The target is an FeS cluster biogenesis domain-containing protein from Lacticaseibacillus, possibly a single domain of it: MELNVSAVAASRLAPMLHADKALILDINDGIGPYSRPSKTSGQAKFNLLILPRTNVPDVYDAHLDSPVGPVLIKSYTSGFFKAETELTVSGDHFAIVPGEPQLDPNVRLKFV

The starting design is a 93-residue minibinder: RRRRFRRLRLLLRALRRRGLHYNFDSDDPDDQFEAFVNFVFILSRAPPGHRARLAGIFADALAEVEAAGVSDADDGFSDEQFALAKDFIRRLR

This is the structural model for those sequences.
């Protein structure tokens, strides 16, 4: 499984991804210690999480291959990532475009 | 003095016993149910094997909460919301 990452998104992420850091693309569904469920029915909302590689919770049990290295996911969320899905920058924010069924125009970046 | 989230607290304990860390963190029961409905939506997009496994974990946890004799409470899921939660999970399997 792969995740497209735009050149601009990759250039912003790469300096933050030291050898000891992991990158998680987390869906806000309430599963896992960093996930708080979204109240917006019918929408997938995402956070990008950067944290020490040694602190990755077991729930992030799969990954997407990307230009910035592996992007950890909860394996059951893999159905949101199509061949054309891309992590990019829109204005001042990261965004996921196009996402099924919902794209996320404002993906938050969190260091944990 | 804690807020009373009897149904939710029991559900969270039942899920954790089954290895699933789930966060329901709202003070508003309607928000809690709406978040659960959104989780059901997210799970409906899961690959069938993952969907069946997670739906099974939730079904078993909800059955444990039901067996504990949980009465209608003014926090967490109402009786109607609890019944809907069970039905939504059953339909996902």
């Amino acid at each position: 499984m792969e995740l497209n990452v735009s050149a601009v998104a990759a250039s912003r992420l790469a300096p933050m991804l030291h050898a000891d850091k992991a990158l998680i693309l987390d869906i806000n569904d309430g599963i896992g210690p960093y996930s708080r469920p979204s109240k917006t029915s019918g929408q997938a909302k995402f956070n990008l999480l950067i944290l020490p590689r040694t602190n990755v919770p077991d729930v992030y049990d799969a990954h997407l291959d990307s230009p910035v290295g592996p992007v950890l996911i909860k394996s059951y969320t893999s159905g949101f990532f199509k061949a054309e899905t891309e992590l990019t920058v829109s204005g001042d924010h990261f965004a996921i475009v196009p996402g099924e069924p919902q794209l996320d125009p404002n993906v938050r970046l969190k260091f944990v | 003095r804690r807020r009373r989230f009897r149904r939710l607290r029991l559900l969270l304990r039942a899920l954790r016993r089954r290895g699933l860390h789930y966060n329901f963190d709202s003070d508003d029961p309607d928000d809690q149910f709406e978040a659960f409905v959104n989780f059901v939506f997210i799970l409906s997009r899961a690959p069938p094997g993952h969907r069946a496994r997670l739906a099974g974990i939730f079904a078993d946890a909800l059955a444990e909460v039901e067996a504990a004799g949980v009465s209608d409470a003014d926090d967490g899921f109402s009786d109607e919301q609890f019944a809907l939660a069970k039905d939504f999970i059953r339909r996902l399997r």

The site is mostly a long target loop, N28 to A44, together with I27 on a strand, P101 on another loop, and a helical patch bearing Y76 and F80. The binder lays its own loop, residues 20 to 25, along the target's G30 to P37. Its second helix reaches toward the target's G42, Q43 and F80, while the following loop and third helix meet Y76.

All structures and changes in binding described here come from computation, not experiment. Each variant is built on and compared with the reference, the best design so far.

The first variant, H21E in the binder's loop, leaves predicted binding about the same. Like histidine, glutamate keeps the backbone hydrogen bond to the target's G32 and rests against P33. A main-chain bond needs no particular side chain, which may explain the tolerance. The starting design remains the reference.

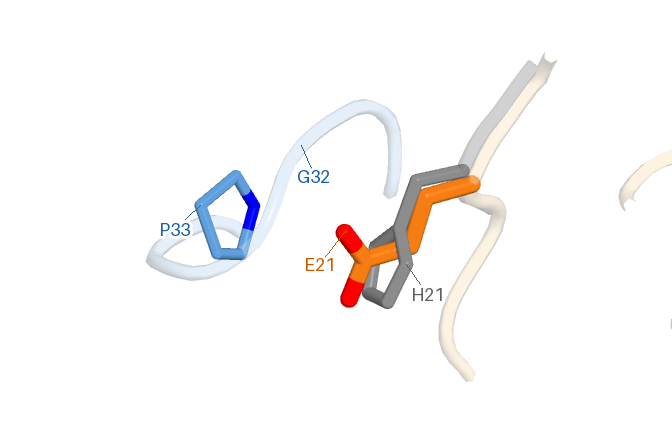
H21E beside target G32 and P33, with the old side chain gray, the new one orange and target residues blue. Each close-up shows one of several predicted models, with close polar atoms joined by dashes; the discussion ignores those that don't recur across predictions.

F41W, on the binder's second helix, brings a predicted gain. Phenylalanine lies against the target's G42, Q43, F80 and P101; tryptophan keeps the first three and reaches A44, though it leaves P101 in this model. The broader ring probably covers more of the backbone exposed around the glycine. This variant becomes the reference.

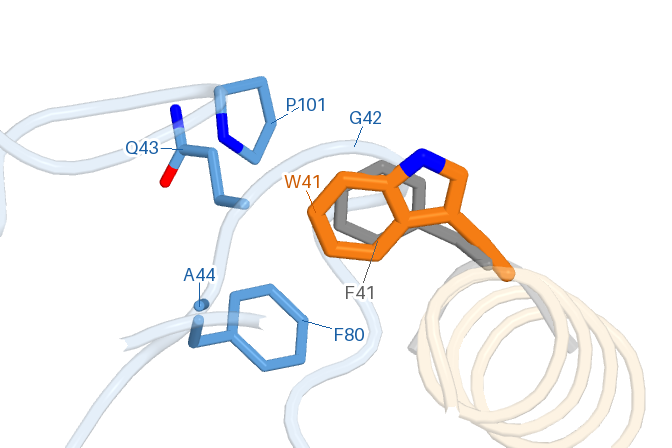
F41W with target G42, Q43, A44, F80 and P101.

Combining E34S and W41R on that helix gives a large predicted loss. The binder's E34 only grazes the target's K39, and serine makes no lasting contact. Arginine trades all the tryptophan's packing for a hydrogen bond to target S41, and binder N38 loses its bond to G42. The missing ring is the likelier cause, though the replacements are not separated.

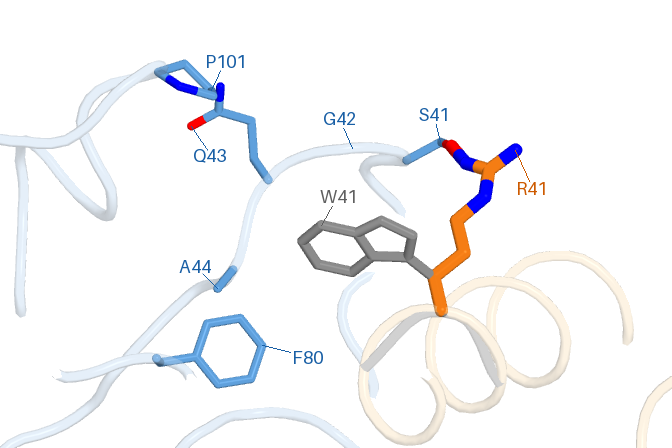
W41R with target S41, G42, Q43, A44, F80 and P101.

H21E, now on the tryptophan-bearing reference, again makes no real difference to predicted binding. The backbone bond to target G32 and the contact with P33 persist, while binder N23 drops a bond to target S35. The replacement is not kept.

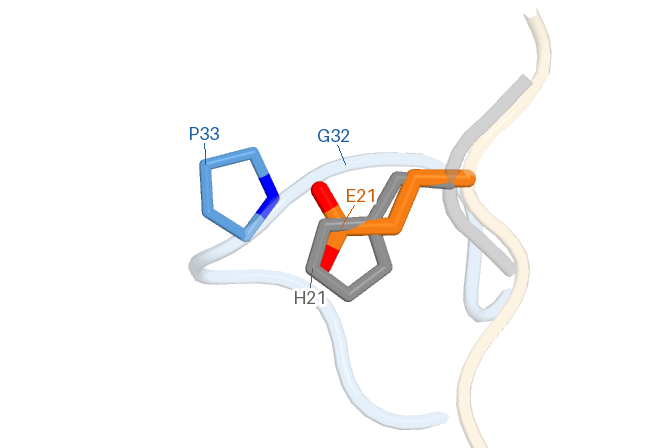
H21E next to target G32 and P33.

With E34D and F39K, both on the second helix, the predicted loss is large. No reliable bound arrangement emerges, so the new contacts cannot be read. In the reference, the binder's F39 sits against the target's D29 and I31. Lysine might seem a good partner for that aspartate, but putting a charge in place of a ring beside I31 plausibly costs more than shortening the peripheral E34.

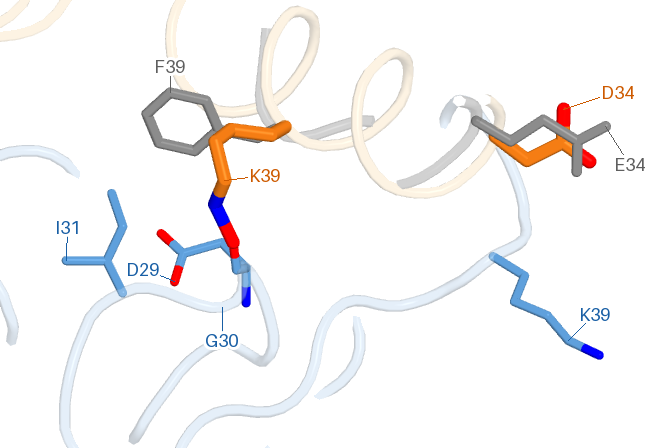
F39K and E34D with target D29, G30, I31 and K39.

N23R in the loop and L43H on the second helix together produce a predicted loss. The binder's N23 side chain hydrogen-bonds to the target backbone at G30, G32 and S35. Arginine keeps the main-chain link to G30, but swaps those bonds for one to P33 and brings positive charge near the target's R36. Histidine improves on leucine's faint contact with target Y76 and bonds to D29, so the disrupted asparagine network seems the more probable culprit.

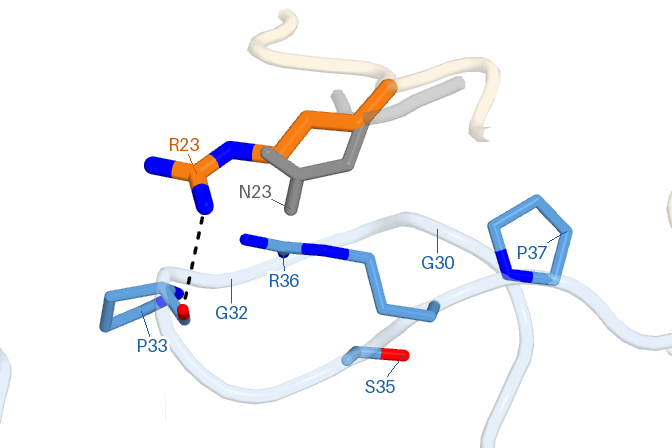
N23R among target G30, G32, P33, S35, R36 and P37.

Predicted binding holds steady with D31T, on the second helix. Threonine still touches the target's K39 but cannot form aspartate's salt bridge. Binder D25 also loses its salt bridge to target R36, while N23 gains a hydrogen bond there. These charge pairs appear to contribute little, perhaps because water competes for them. The reference is unchanged.

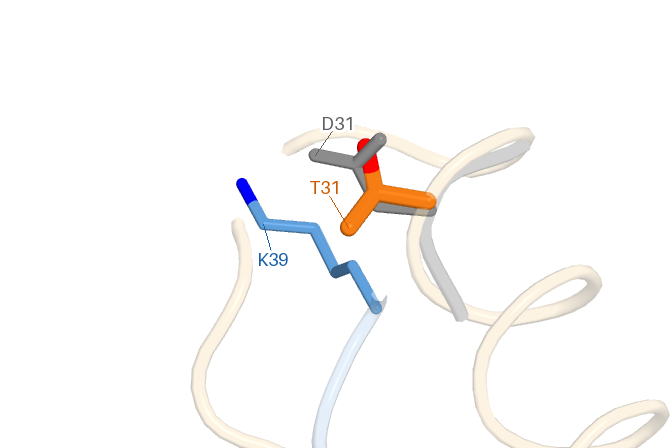
D31T beside target K39.

Pairing H21E with D75G yields a predicted gain. Glutamate reproduces histidine's contacts with target G32 and P33, and binder position 75, in a loop, stays clear of the target either way. Elsewhere, binder E34 settles against target K39, while the D25 salt bridge and an N38 hydrogen bond disappear. The contacts offer no clear explanation, and although H21E alone is neutral, D75G is never tried alone. Both replacements enter the reference.

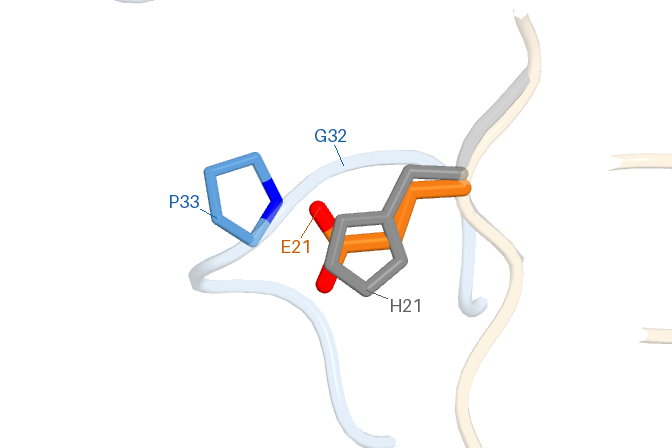
H21E against target G32 and P33.

A large predicted loss follows I42F, on the second helix. Isoleucine fits against the target's I27, D29 and F80. Phenylalanine leaves D29 and spreads onto G42, Q43 and A44, while the binder's W41 and N38 both lose their hold on Q43. The ring seems too bulky for this spot, intruding on surface its neighbors already use.

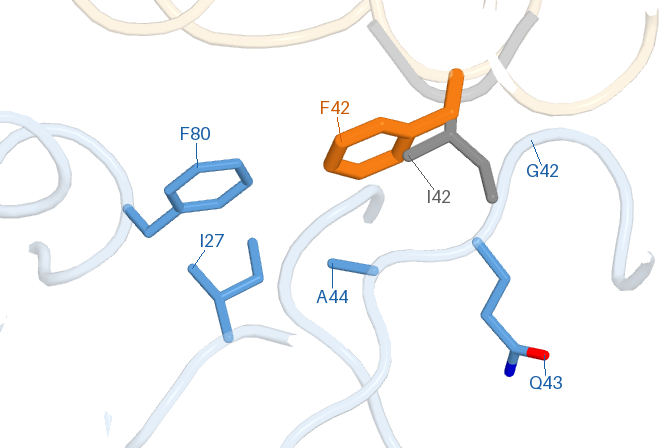
I42F with target I27, G42, Q43, A44 and F80, the old binder laid onto the new pose.

F24N in the loop and A68S on the third helix give a predicted gain. By now the binder's F24 only brushes target R36 and P37; asparagine brushes just P37, and position 68 has no stable target contact before or after. Binder N23 gains a hydrogen bond to target G30, D25 regains its salt bridge, and N38 trades a bond to Q43 for one to S38. The loop may settle better without an underused ring, but neither replacement can be credited alone. Both are carried forward.

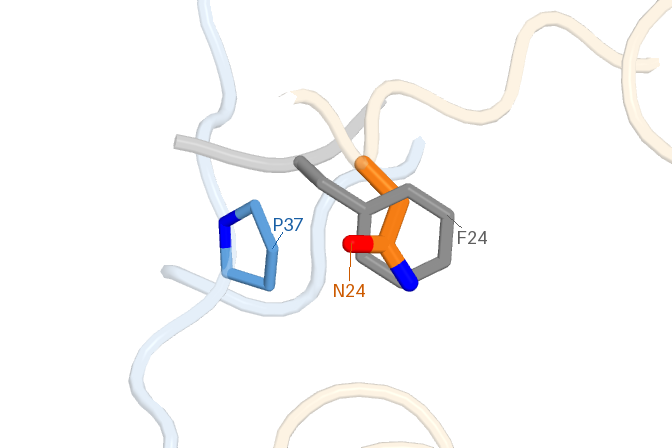
F24N near target P37.

Adding A35D and I42F to the second helix leads to a large predicted loss. Aspartate touches target P37 as alanine does, but places a charge against a nonpolar ring. Phenylalanine keeps isoleucine's partners and extends to target A44, while binder N38 loses its contacts with S38. Since I42F alone already carries a large predicted loss, the share due to A35D is unknown.

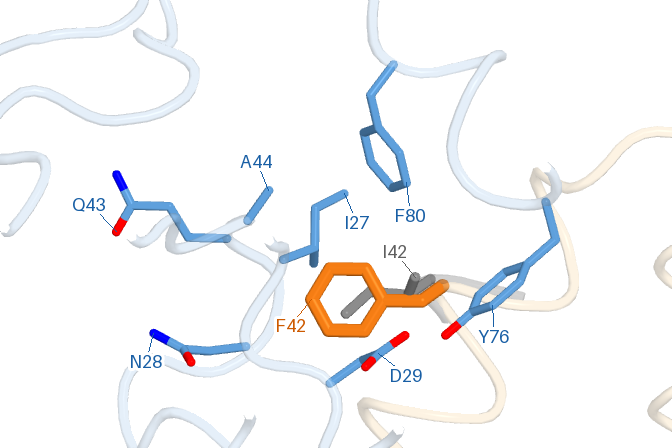
I42F with target I27, N28, D29, Q43, A44, Y76 and F80.

The loop replacements L20Y and Y22R also cause a large predicted loss. Tyrosine at 20 preserves leucine's contact with target I31. The binder's Y22, however, covers target G30 and I31, whereas arginine hardly reaches G30 and P37. Its neighbors loosen too: E21 stops packing on G32 and P33, and N23 loses a bond to G30. This suggests that the ring at 22 helps seat the loop.

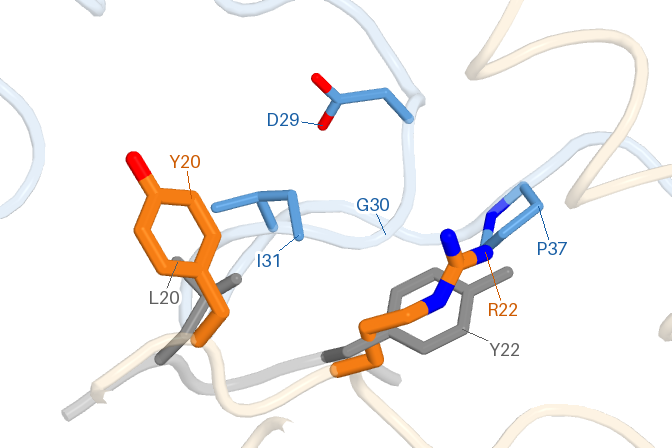
Y22R and L20Y with target D29, G30, I31 and P37.

For Y22N alone, the predicted loss is large. Asparagine retains contact with target I31 but leaves G30, and farther off, binder N38 and W41 lose packing on S38 and P101. A small polar group apparently cannot replace a flat ring lying over the glycine.

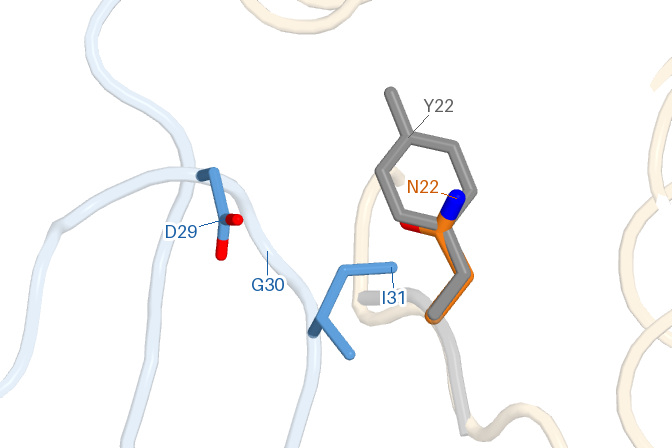
Y22N with target D29, G30 and I31.

Y22T, together with R45K on the second helix, likewise ends in a large predicted loss. Lysine leans on target F80 as arginine does. Threonine makes only glancing contact with target G30 and I31, and binder N23 shifts, losing bonds to G30 and G32 and gaining one to P33. The pattern fits the other replacements of Y22, though a cost from R45K cannot be excluded.

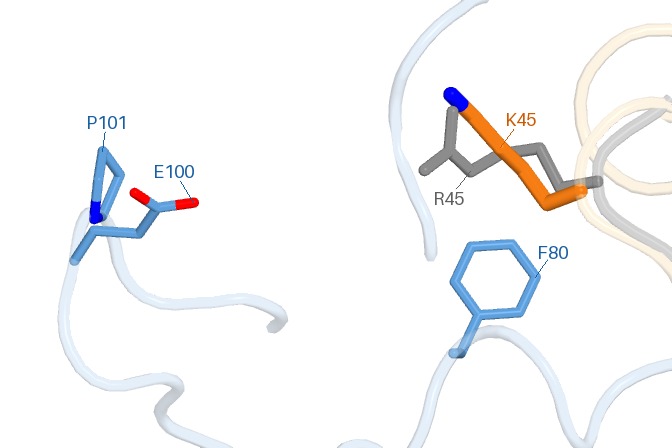
R45K with target F80, E100 and P101.

A46V and P47N, in the loop after the second helix, register a predicted loss. The binder's A46 and P47 both rest on the target's Y76; valine stays there, but asparagine comes away. Proline offers a nonpolar face and stiffens the backbone, and either property could matter, as could valine's added bulk.

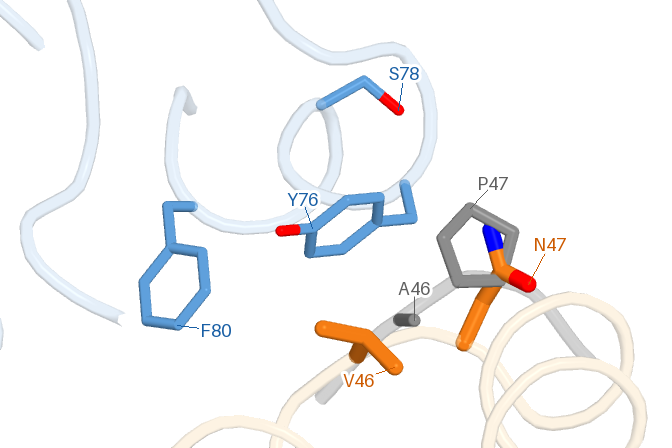
A46V and P47N with target Y76, S78 and F80.

N38Y on the second helix, with P47M, results in a predicted loss. The binder's N38 bonds to the target's S38 backbone and nestles against S38, K39 and S41. Tyrosine instead touches D29, S38 and T40 and bonds to the backbone of Q43 and K45. Methionine loses proline's contact with target Y76, so the cost may lie at either position.

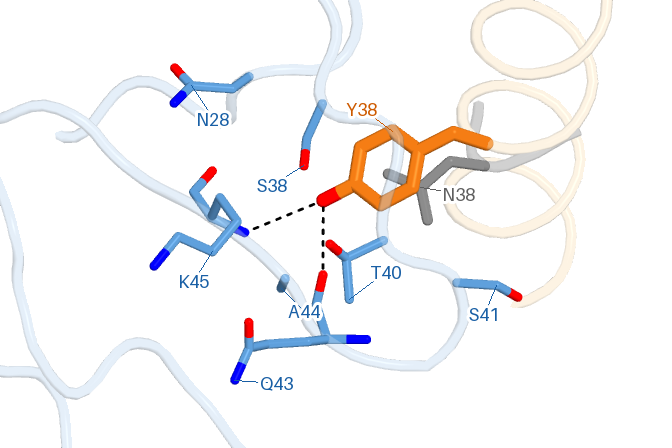
N38Y with target N28, S38, T40, S41, Q43, A44 and K45.

The best design overall carries H21E, F24N, F41W, A68S and D75G, and shows a large predicted gain over the start, with a confidently modelled interface: RRRRFRRLRLLLRALRRRGLEYNNDSDDPDDQFEAFVNFVWILSRAPPGHRARLAGIFADALAEVEASGVSDADGGFSDEQFALAKDFIRRLR

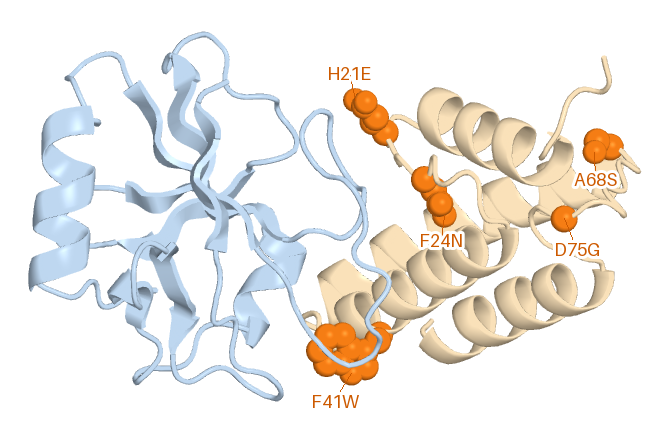
The whole final complex, target pale blue and binder pale orange, with side chains that differ from the start as orange spheres.

For this target, the predictions favor flat rings over the glycines of its long loop: tyrosine at binder position 22 on target G30 and I31, and tryptophan at 41 across G42 to A44 and F80. Between them, isoleucine at 42 suits the space by target I27 and F80. Evidence from paired replacements also supports keeping phenylalanine at 39 against target I31, asparagine at 23 and perhaps 38 to bond with the target's backbone, and proline at 47 on Y76.

Binder positions 21, 24 and 31 appear more forgiving, and the salt bridges look dispensable. The predictions argue against a small or charged residue at 22 and a bulky ring at 42, and, less directly, against positive charge at 23, 39 or 41.